Researcher: How does a small helical protein grip a site where aromatic rings, flexible-looking loops and charges of both signs lie side by side? The target is a bacterial VOC domain-containing protein, and the binder has 84 residues.

Target: MATLSRAFTTLLCDDLGRTRAFYEALLELSVRFDSDWFVHLAAADDEGVELGLLLRSSELVPASEREAPASAPRAMAMLSLVVDDVDAIHERLLPRAAELGARVVEAPRDLFYGQRRMLVRDPDGALVDLSSPCAPDPTWMQRVRPLEGGGFCEDPR

Starting binder: MTREEKYDKMAEDDAAYLAEEWREASDEGKPDVLSKIRQAAYFMKNFGPDSEEMVRRFRERLAEKFKGDPEGLRLVEEVLEKAR

Here is the predicted structure of the unmutated complex.
């Protein structure tokens, strides 16, 4: 049985900067990760309280969701679940998918940022990202953007 | 690949990439590299209960690559402590 280690909501965003600005205007947040495809926000005093922002036009978003017009029904969020063994989950799910009301959207595959990800629709149609660690592309950090003030922007003042 | 081999390879690849960026960065660009080192350590929380072990391996590989730059190493150690 797989172990769950992190869970957070990931919003599918048309513009990462705009959505980030909305939440930063209302909440005391820290940016823990910034890139051209994903932003990870956490409560300023508790990094276990997290919110992810994923660029909808990213290659990481399924084509049906990435290419859906704004006027069409489309997923606004996914549930991000970090697990120790996504392949074990996939093996348990496949023979029971109909019974569990689930649909595999993308089978487990290694993504450039070091996560092996399966995408699933749960019985209510919610999009779920089940990921476990894998080796990233060696240069994946090229897409990471520096945080304001370097590595120390949140400390010595 | 064994668990140990996987962890060592990930730590080496990230450290090698970031140390190369550090070596090539101007003085004005070095804070950006420190930011990416912090973010790499944050990413290692995806290892759940093994996250501290991953950060330790990453720090060790960075220390090896920075041993000719003691001030750079001091800054790296400080950044990694803040990413805990």
């Amino acid at each position: 049985m797989a172990t769950l280690s992190r869970a957070f909501t990931t919003l599918l965003c048309d513009d990462l900067g705009r959505t980030r600005a909305f939440y930063e205007a209302l909440l005391e947040l820290s940016v823990r990760f910034d890139s051209d495809w994903f932003v990870h926000l956490a409560a300023a005093d508790d990094e276990g309280v997290e919110l992810g922002l994923l660029l909808r036009s990213s290659e990481l978003v399924p084509a049906s969701e990435r290419e859906a017009p704004a006027s069409a029904p489309r997923a606004m969020a996914m549930l991000s679940l970090v697990v120790d063994d996504v392949d074990a989950i996939h093996e348990r799910l496949l023979p029971r998918a109909a019974e569990l009301g689930a649909r595999v959207v993308e089978a487990p595959r290694d993504l450039f940022y070091g996560q092996r990800r399966m995408l699933v629709r749960d019985p209510d149609g919610a999009l779920v990202d089940l990921s476990s660690p894998c080796a990233p592309d060696p240069t994946w950090m090229q897409r990471v953007r520096p945080l304001e003030g370097g590595g120390f922007c949140e400390d010595p003042r | 690949m064994t668990r140990e081999e996987k962890y060592d390879k990930m730590a080496e690849d990230d450290a090698a990439y970031l140390a190369e960026e550090w070596r090539e960065a101007s003085d004005e660009g070095k804070p950006d590299v420190l930011s990416k080192i912090r973010q790499a350590a944050y990413f290692m929380k995806n290892f759940g209960p093994d996250s501290e072990e991953m950060v330790r391996r990453f720090r060790e590989r960075l220390a090896e690559k920075f041993k000719g730059d003691p001030e750079g190493l001091r800054l790296v150690e400080e950044v990694l402590e803040k990413a805990r």

Modeller: Every structure and binding change here is computed, not measured. Each mutant is made from, and compared with, the best design so far, the incumbent.

Researcher: What's S35E, in the binder's second helix, likely to do to binding?

Modeller: Likely diminish it greatly. Serine nestles against target P146 and G150 and hydrogen-bonds to the L147 backbone. The mutant has no reliable pose, perhaps because a longer, charged side chain cannot fit there.

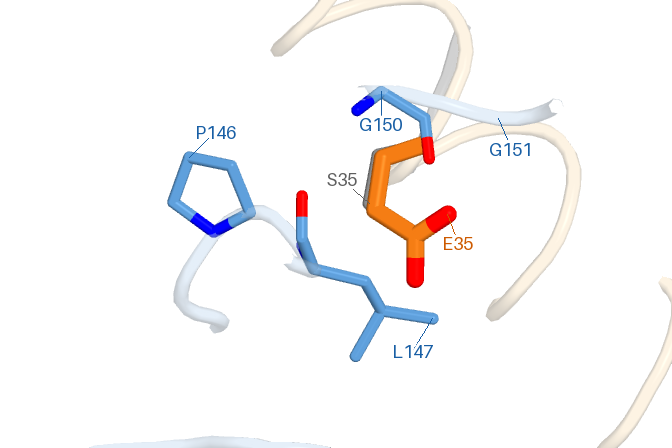
S35E overlaid on the earlier pose near target P146, L147, G150 and G151, with the old side chain gray, the new orange and target residues blue. Throughout, dashed lines are the polar contacts of just the one model drawn; only those that persist from model to model count as bonds in the text.

Researcher: Is K45E predicted to strengthen or weaken binding?

Modeller: Predicted to weaken it. The second-helix lysine forms a salt bridge with target E47. Glutamate keeps no steady contact, plausibly repelled by that acid.

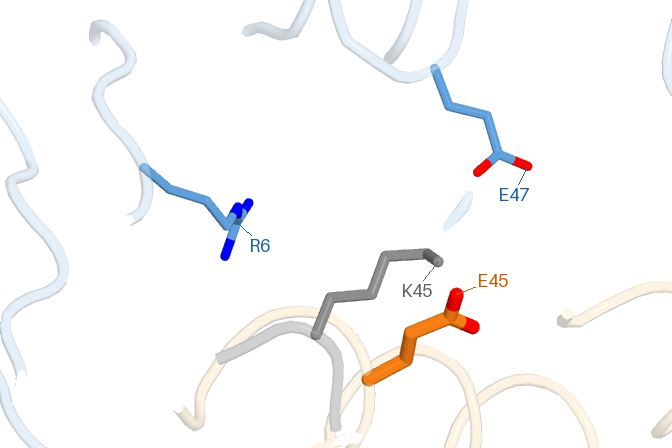
K45E with target R6 and E47.

Researcher: Can R38Y, on the same helix, out-bind the incumbent?

Modeller: Yes, it is predicted to, and it becomes the incumbent. Arginine hydrogen-bonds to the target's G151 backbone but sits near the like-charged R32. Tyrosine hydrogen-bonds to R32 and rests against L147 and F152, probably trading repulsion for nonpolar contact.

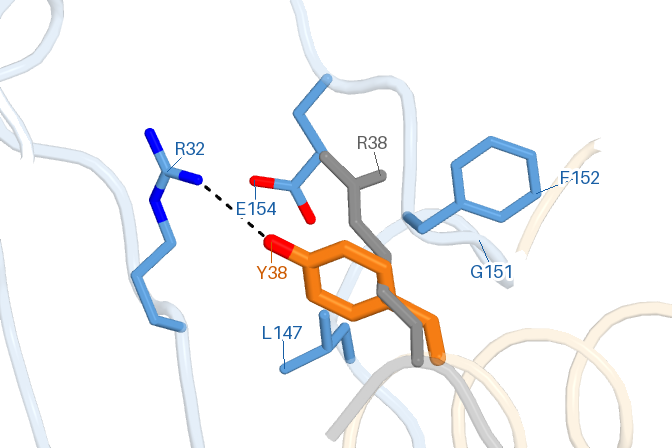
R38Y with target R32, L147, G151, F152 and E154.

Researcher: What's the verdict on Y42A with F43H, a turn further along?

Modeller: Unfavorable: much weaker predicted binding. Y42 lies against target R32 and hydrogen-bonds to H40, whereas alanine only grazes R32. Histidine keeps F43's contacts with target F33 and W140 and hydrogen-bonds to the Y113 backbone. The lost tyrosine ring may matter, but the changes come together.

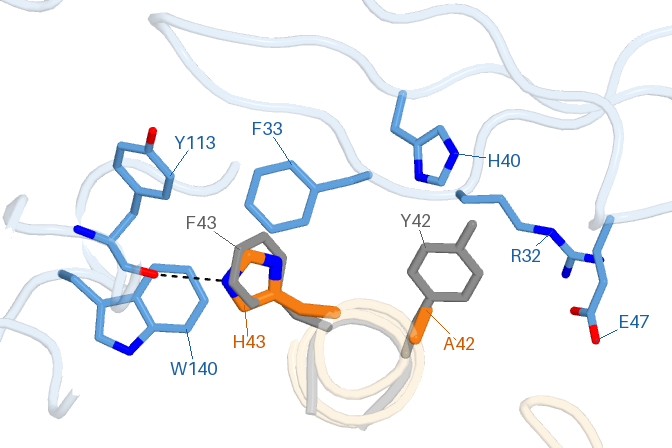
Y42A and F43H with target R32, F33, H40, Y113 and W140.

Researcher: Is Y42Q alone worth synthesizing for tighter binding?

Modeller: No, it is predicted to bind far worse. Glutamine still reaches target R32 but loses H40, and binder N46 and F47 leave target R6. A polar side chain apparently cannot replace this ring.

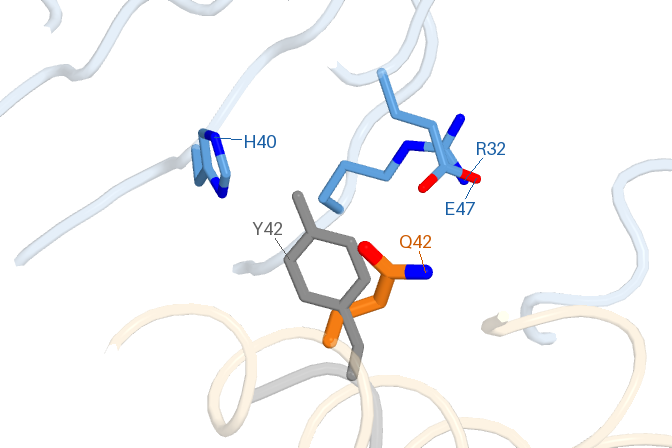
Y42Q with target R32, H40 and E47.

Researcher: What are D32K and F43W, both in the second helix, likely to do?

Modeller: Likely enhance binding, and both enter the incumbent. Lysine touches target P146 as aspartate does. Tryptophan keeps target F33, Y113 and W140, adds F38, and hydrogen-bonds to the Y113 backbone. Its larger ring and NH seem to suit this aromatic pocket, though neither change is isolated.

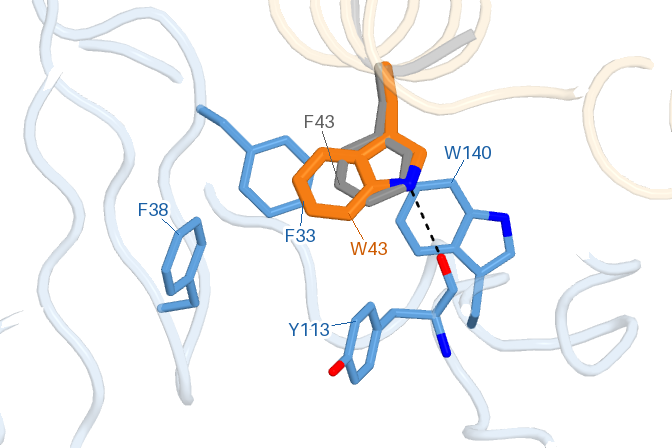
F43W with target F33, F38, Y113 and W140.

Researcher: Does the prediction have Q39A strengthening or weakening binding?

Modeller: Weakening it sharply. Mid-helix, glutamine fits among target F33, V144 and L147 and hydrogen-bonds to the backbones of D34 and R145. Alanine merely brushes the site, presumably leaving those backbone groups without their partner.

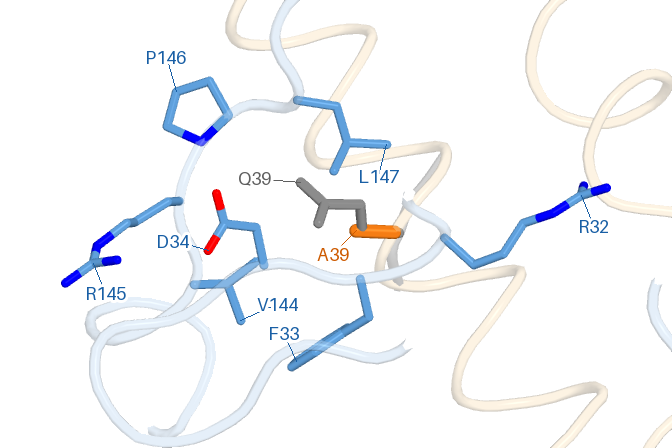
Q39A with target F33, D34, V144, R145 and L147.

Researcher: Can Y42Q out-bind the incumbent now that K32 and W43 are present?

Modeller: No, it falls far short in the prediction. Glutamine again keeps target R32 and loses H40, while binder F47 leaves target F8 and H40. The tyrosine may also steady its neighbors.

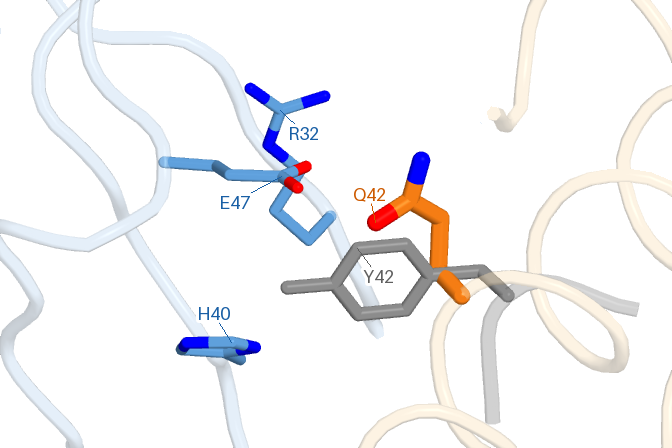
Y42Q with target R32, H40 and E47.

Researcher: What's the verdict on Y17F with L18Q, in the first helix?

Modeller: Unfavorable: binding is expected to drop steeply. Phenylalanine keeps tyrosine's contacts with target M141 and Q142, but glutamine scarcely reaches M141, which leucine rests against. Lost nonpolar contact is a plausible cause, though the missing hydroxyl could contribute.

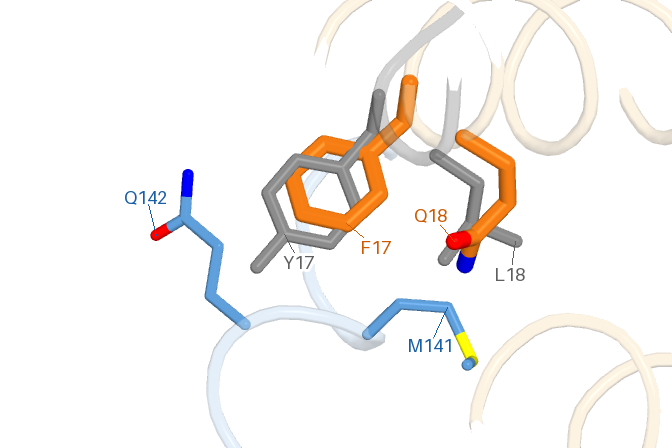
Y17F and L18Q with target M141 and Q142.

Researcher: Is N46R, late in the second helix, worth synthesizing?

Modeller: Yes, likely worth it: predicted binding improves, making it the incumbent. Asparagine touches and hydrogen-bonds to target R6. Arginine holds R6 through a backbone hydrogen bond, adds salt bridges to E47 and E50, and hydrogen-bonds to the E47 backbone. These gains apparently outweigh R6's nearby positive charge.

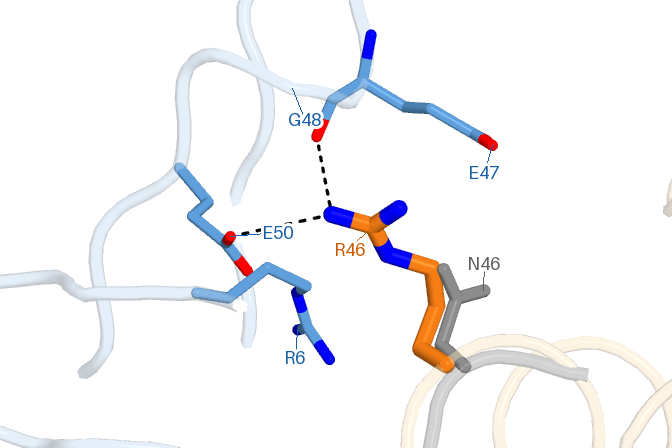
N46R with target R6, E47, G48 and E50.

Researcher: What's D14Y, in the first helix, likely to do?

Modeller: Likely diminish binding severely. Tyrosine hydrogen-bonds to target W140, as aspartate does, and adds contact with P136. However, binder L18 loses target M141, and binder K36 loses V144 and P146. The bulky ring may shift how the helices sit.

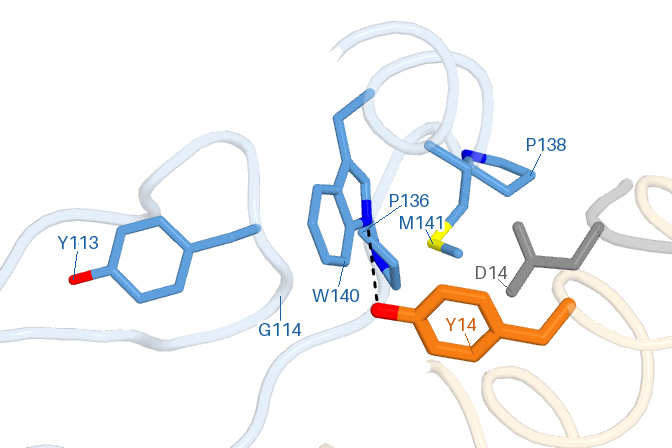
D14Y with target P136, P138, W140 and M141.

Researcher: Is K36I, in the second helix, predicted to strengthen or weaken binding?

Modeller: Predicted to weaken it greatly. Lysine and isoleucine both lie against target V144 and P146, so the contacts don't explain the loss.

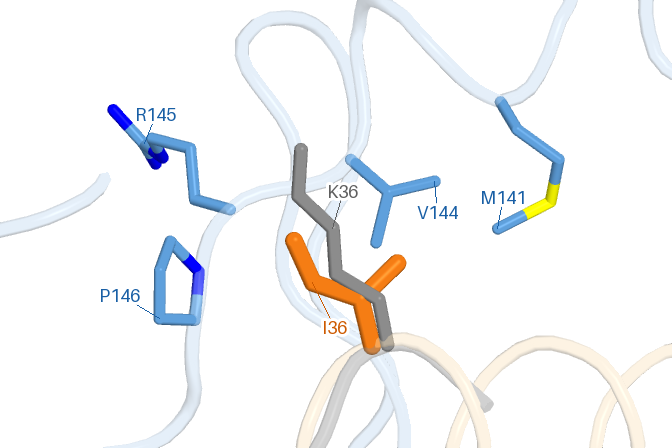
K36I with target M141, V144, R145 and P146.

Researcher: Can R46D out-bind the incumbent?

Modeller: No, its predicted binding falls far short. Aspartate gains a salt bridge to target R6 and a hydrogen bond to Q115, but gives up E47 and E50. Binder Y42 also loses its hydrogen bond to target H40. Reaching the acids seems more valuable than pairing with R6.

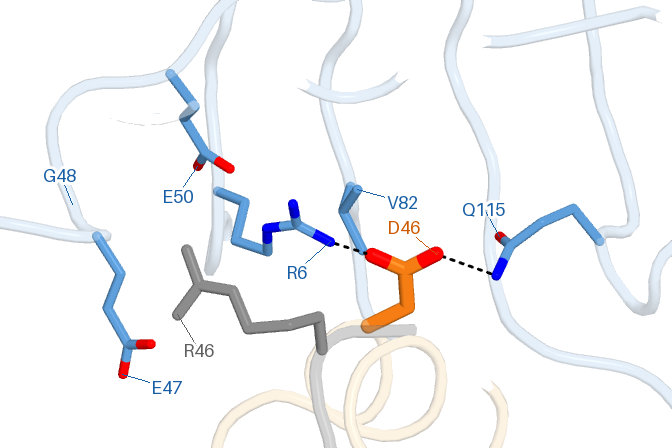
R46D with target R6, E47, E50, V82 and Q115.

Researcher: What's the verdict on Q39F?

Modeller: Unfavorable: much weaker predicted binding, with no dependable pose. Phenylalanine cannot make glutamine's hydrogen bonds to the target's D34 and R145 backbones, and may be too bulky. Alanine also fares badly here, suggesting that the amide matters.

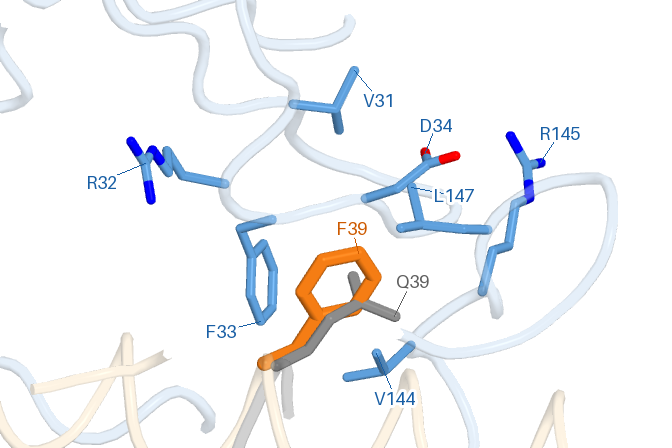
Q39F with target F33, D34, V144, R145 and L147.

Researcher: Is W43M worth synthesizing?

Modeller: No, it probably binds far worse, going by the prediction. Tryptophan now touches target F33, W37, F38, Y113 and W140, while methionine keeps only F33 and loses the hydrogen bond to the Y113 backbone. A slender chain seems unable to fill this pocket.

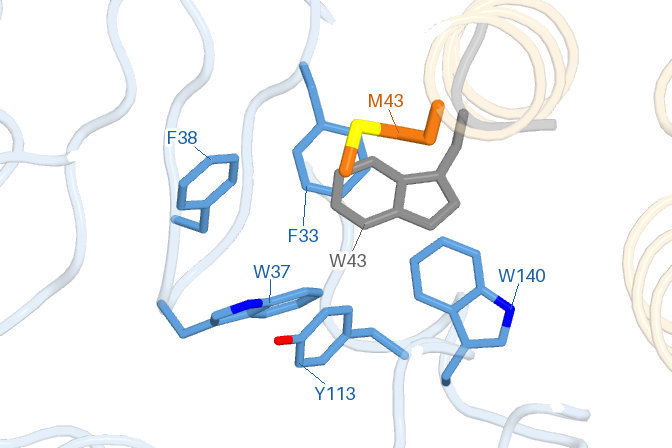
W43M with target F33, W37, F38, Y113 and W140.

Researcher: What are first-helix D13E and second-helix R46N likely to do together?

Modeller: Likely diminish binding greatly. Either acid at binder position 13 touches target P138. Asparagine keeps target R6 but loses the salt bridges to E47 and E50. That reverses an earlier gain and probably explains some of the drop, although D13E may add to it.

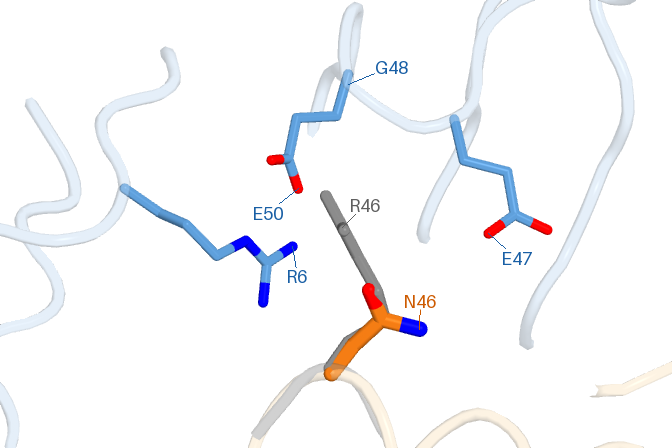
R46N with target R6, E47, G48 and E50.

Researcher: Which design comes out best overall?

Modeller: The one carrying D32K, R38Y, F43W and N46R. It is predicted to bind far better than the start, with a confidently modelled interface.

Final binder: MTREEKYDKMAEDDAAYLAEEWREASDEGKPKVLSKIYQAAYWMKRFGPDSEEMVRRFRERLAEKFKGDPEGLRLVEEVLEKAR

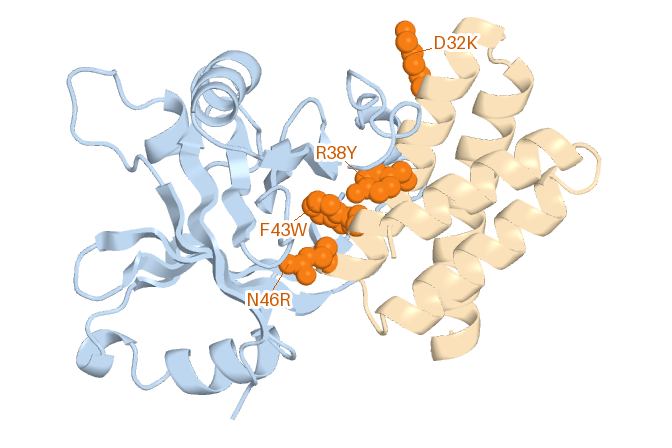
The final complex, with the target pale blue, the binder pale orange and side chains that differ from the start as orange spheres.

Researcher: So what does this target want from a binder?

Modeller: The predictions favor an interface carried by the binder's second helix. They favor a small serine at 35 and glutamine at 39, both hydrogen-bonded to target backbone. Aromatic side chains suit the nearby positions: tyrosine at 38 against target L147 and F152, tyrosine at 42 against R32 and H40, and tryptophan at 43 in the aromatic pocket. Long, positive side chains at 45 and 46 pair with the target's acidic E47 and E50 patch.

They also favor keeping binder K36, for unclear reasons, and the first helix's D14, Y17 and L18 beside target W140 to Q142. The separate value of K32 is unknown.

The changes to avoid, on these predictions, are acids at binder positions 35, 45 and 46, bulky rings at 14 and 39, and smaller replacements at 39, 42 and 43.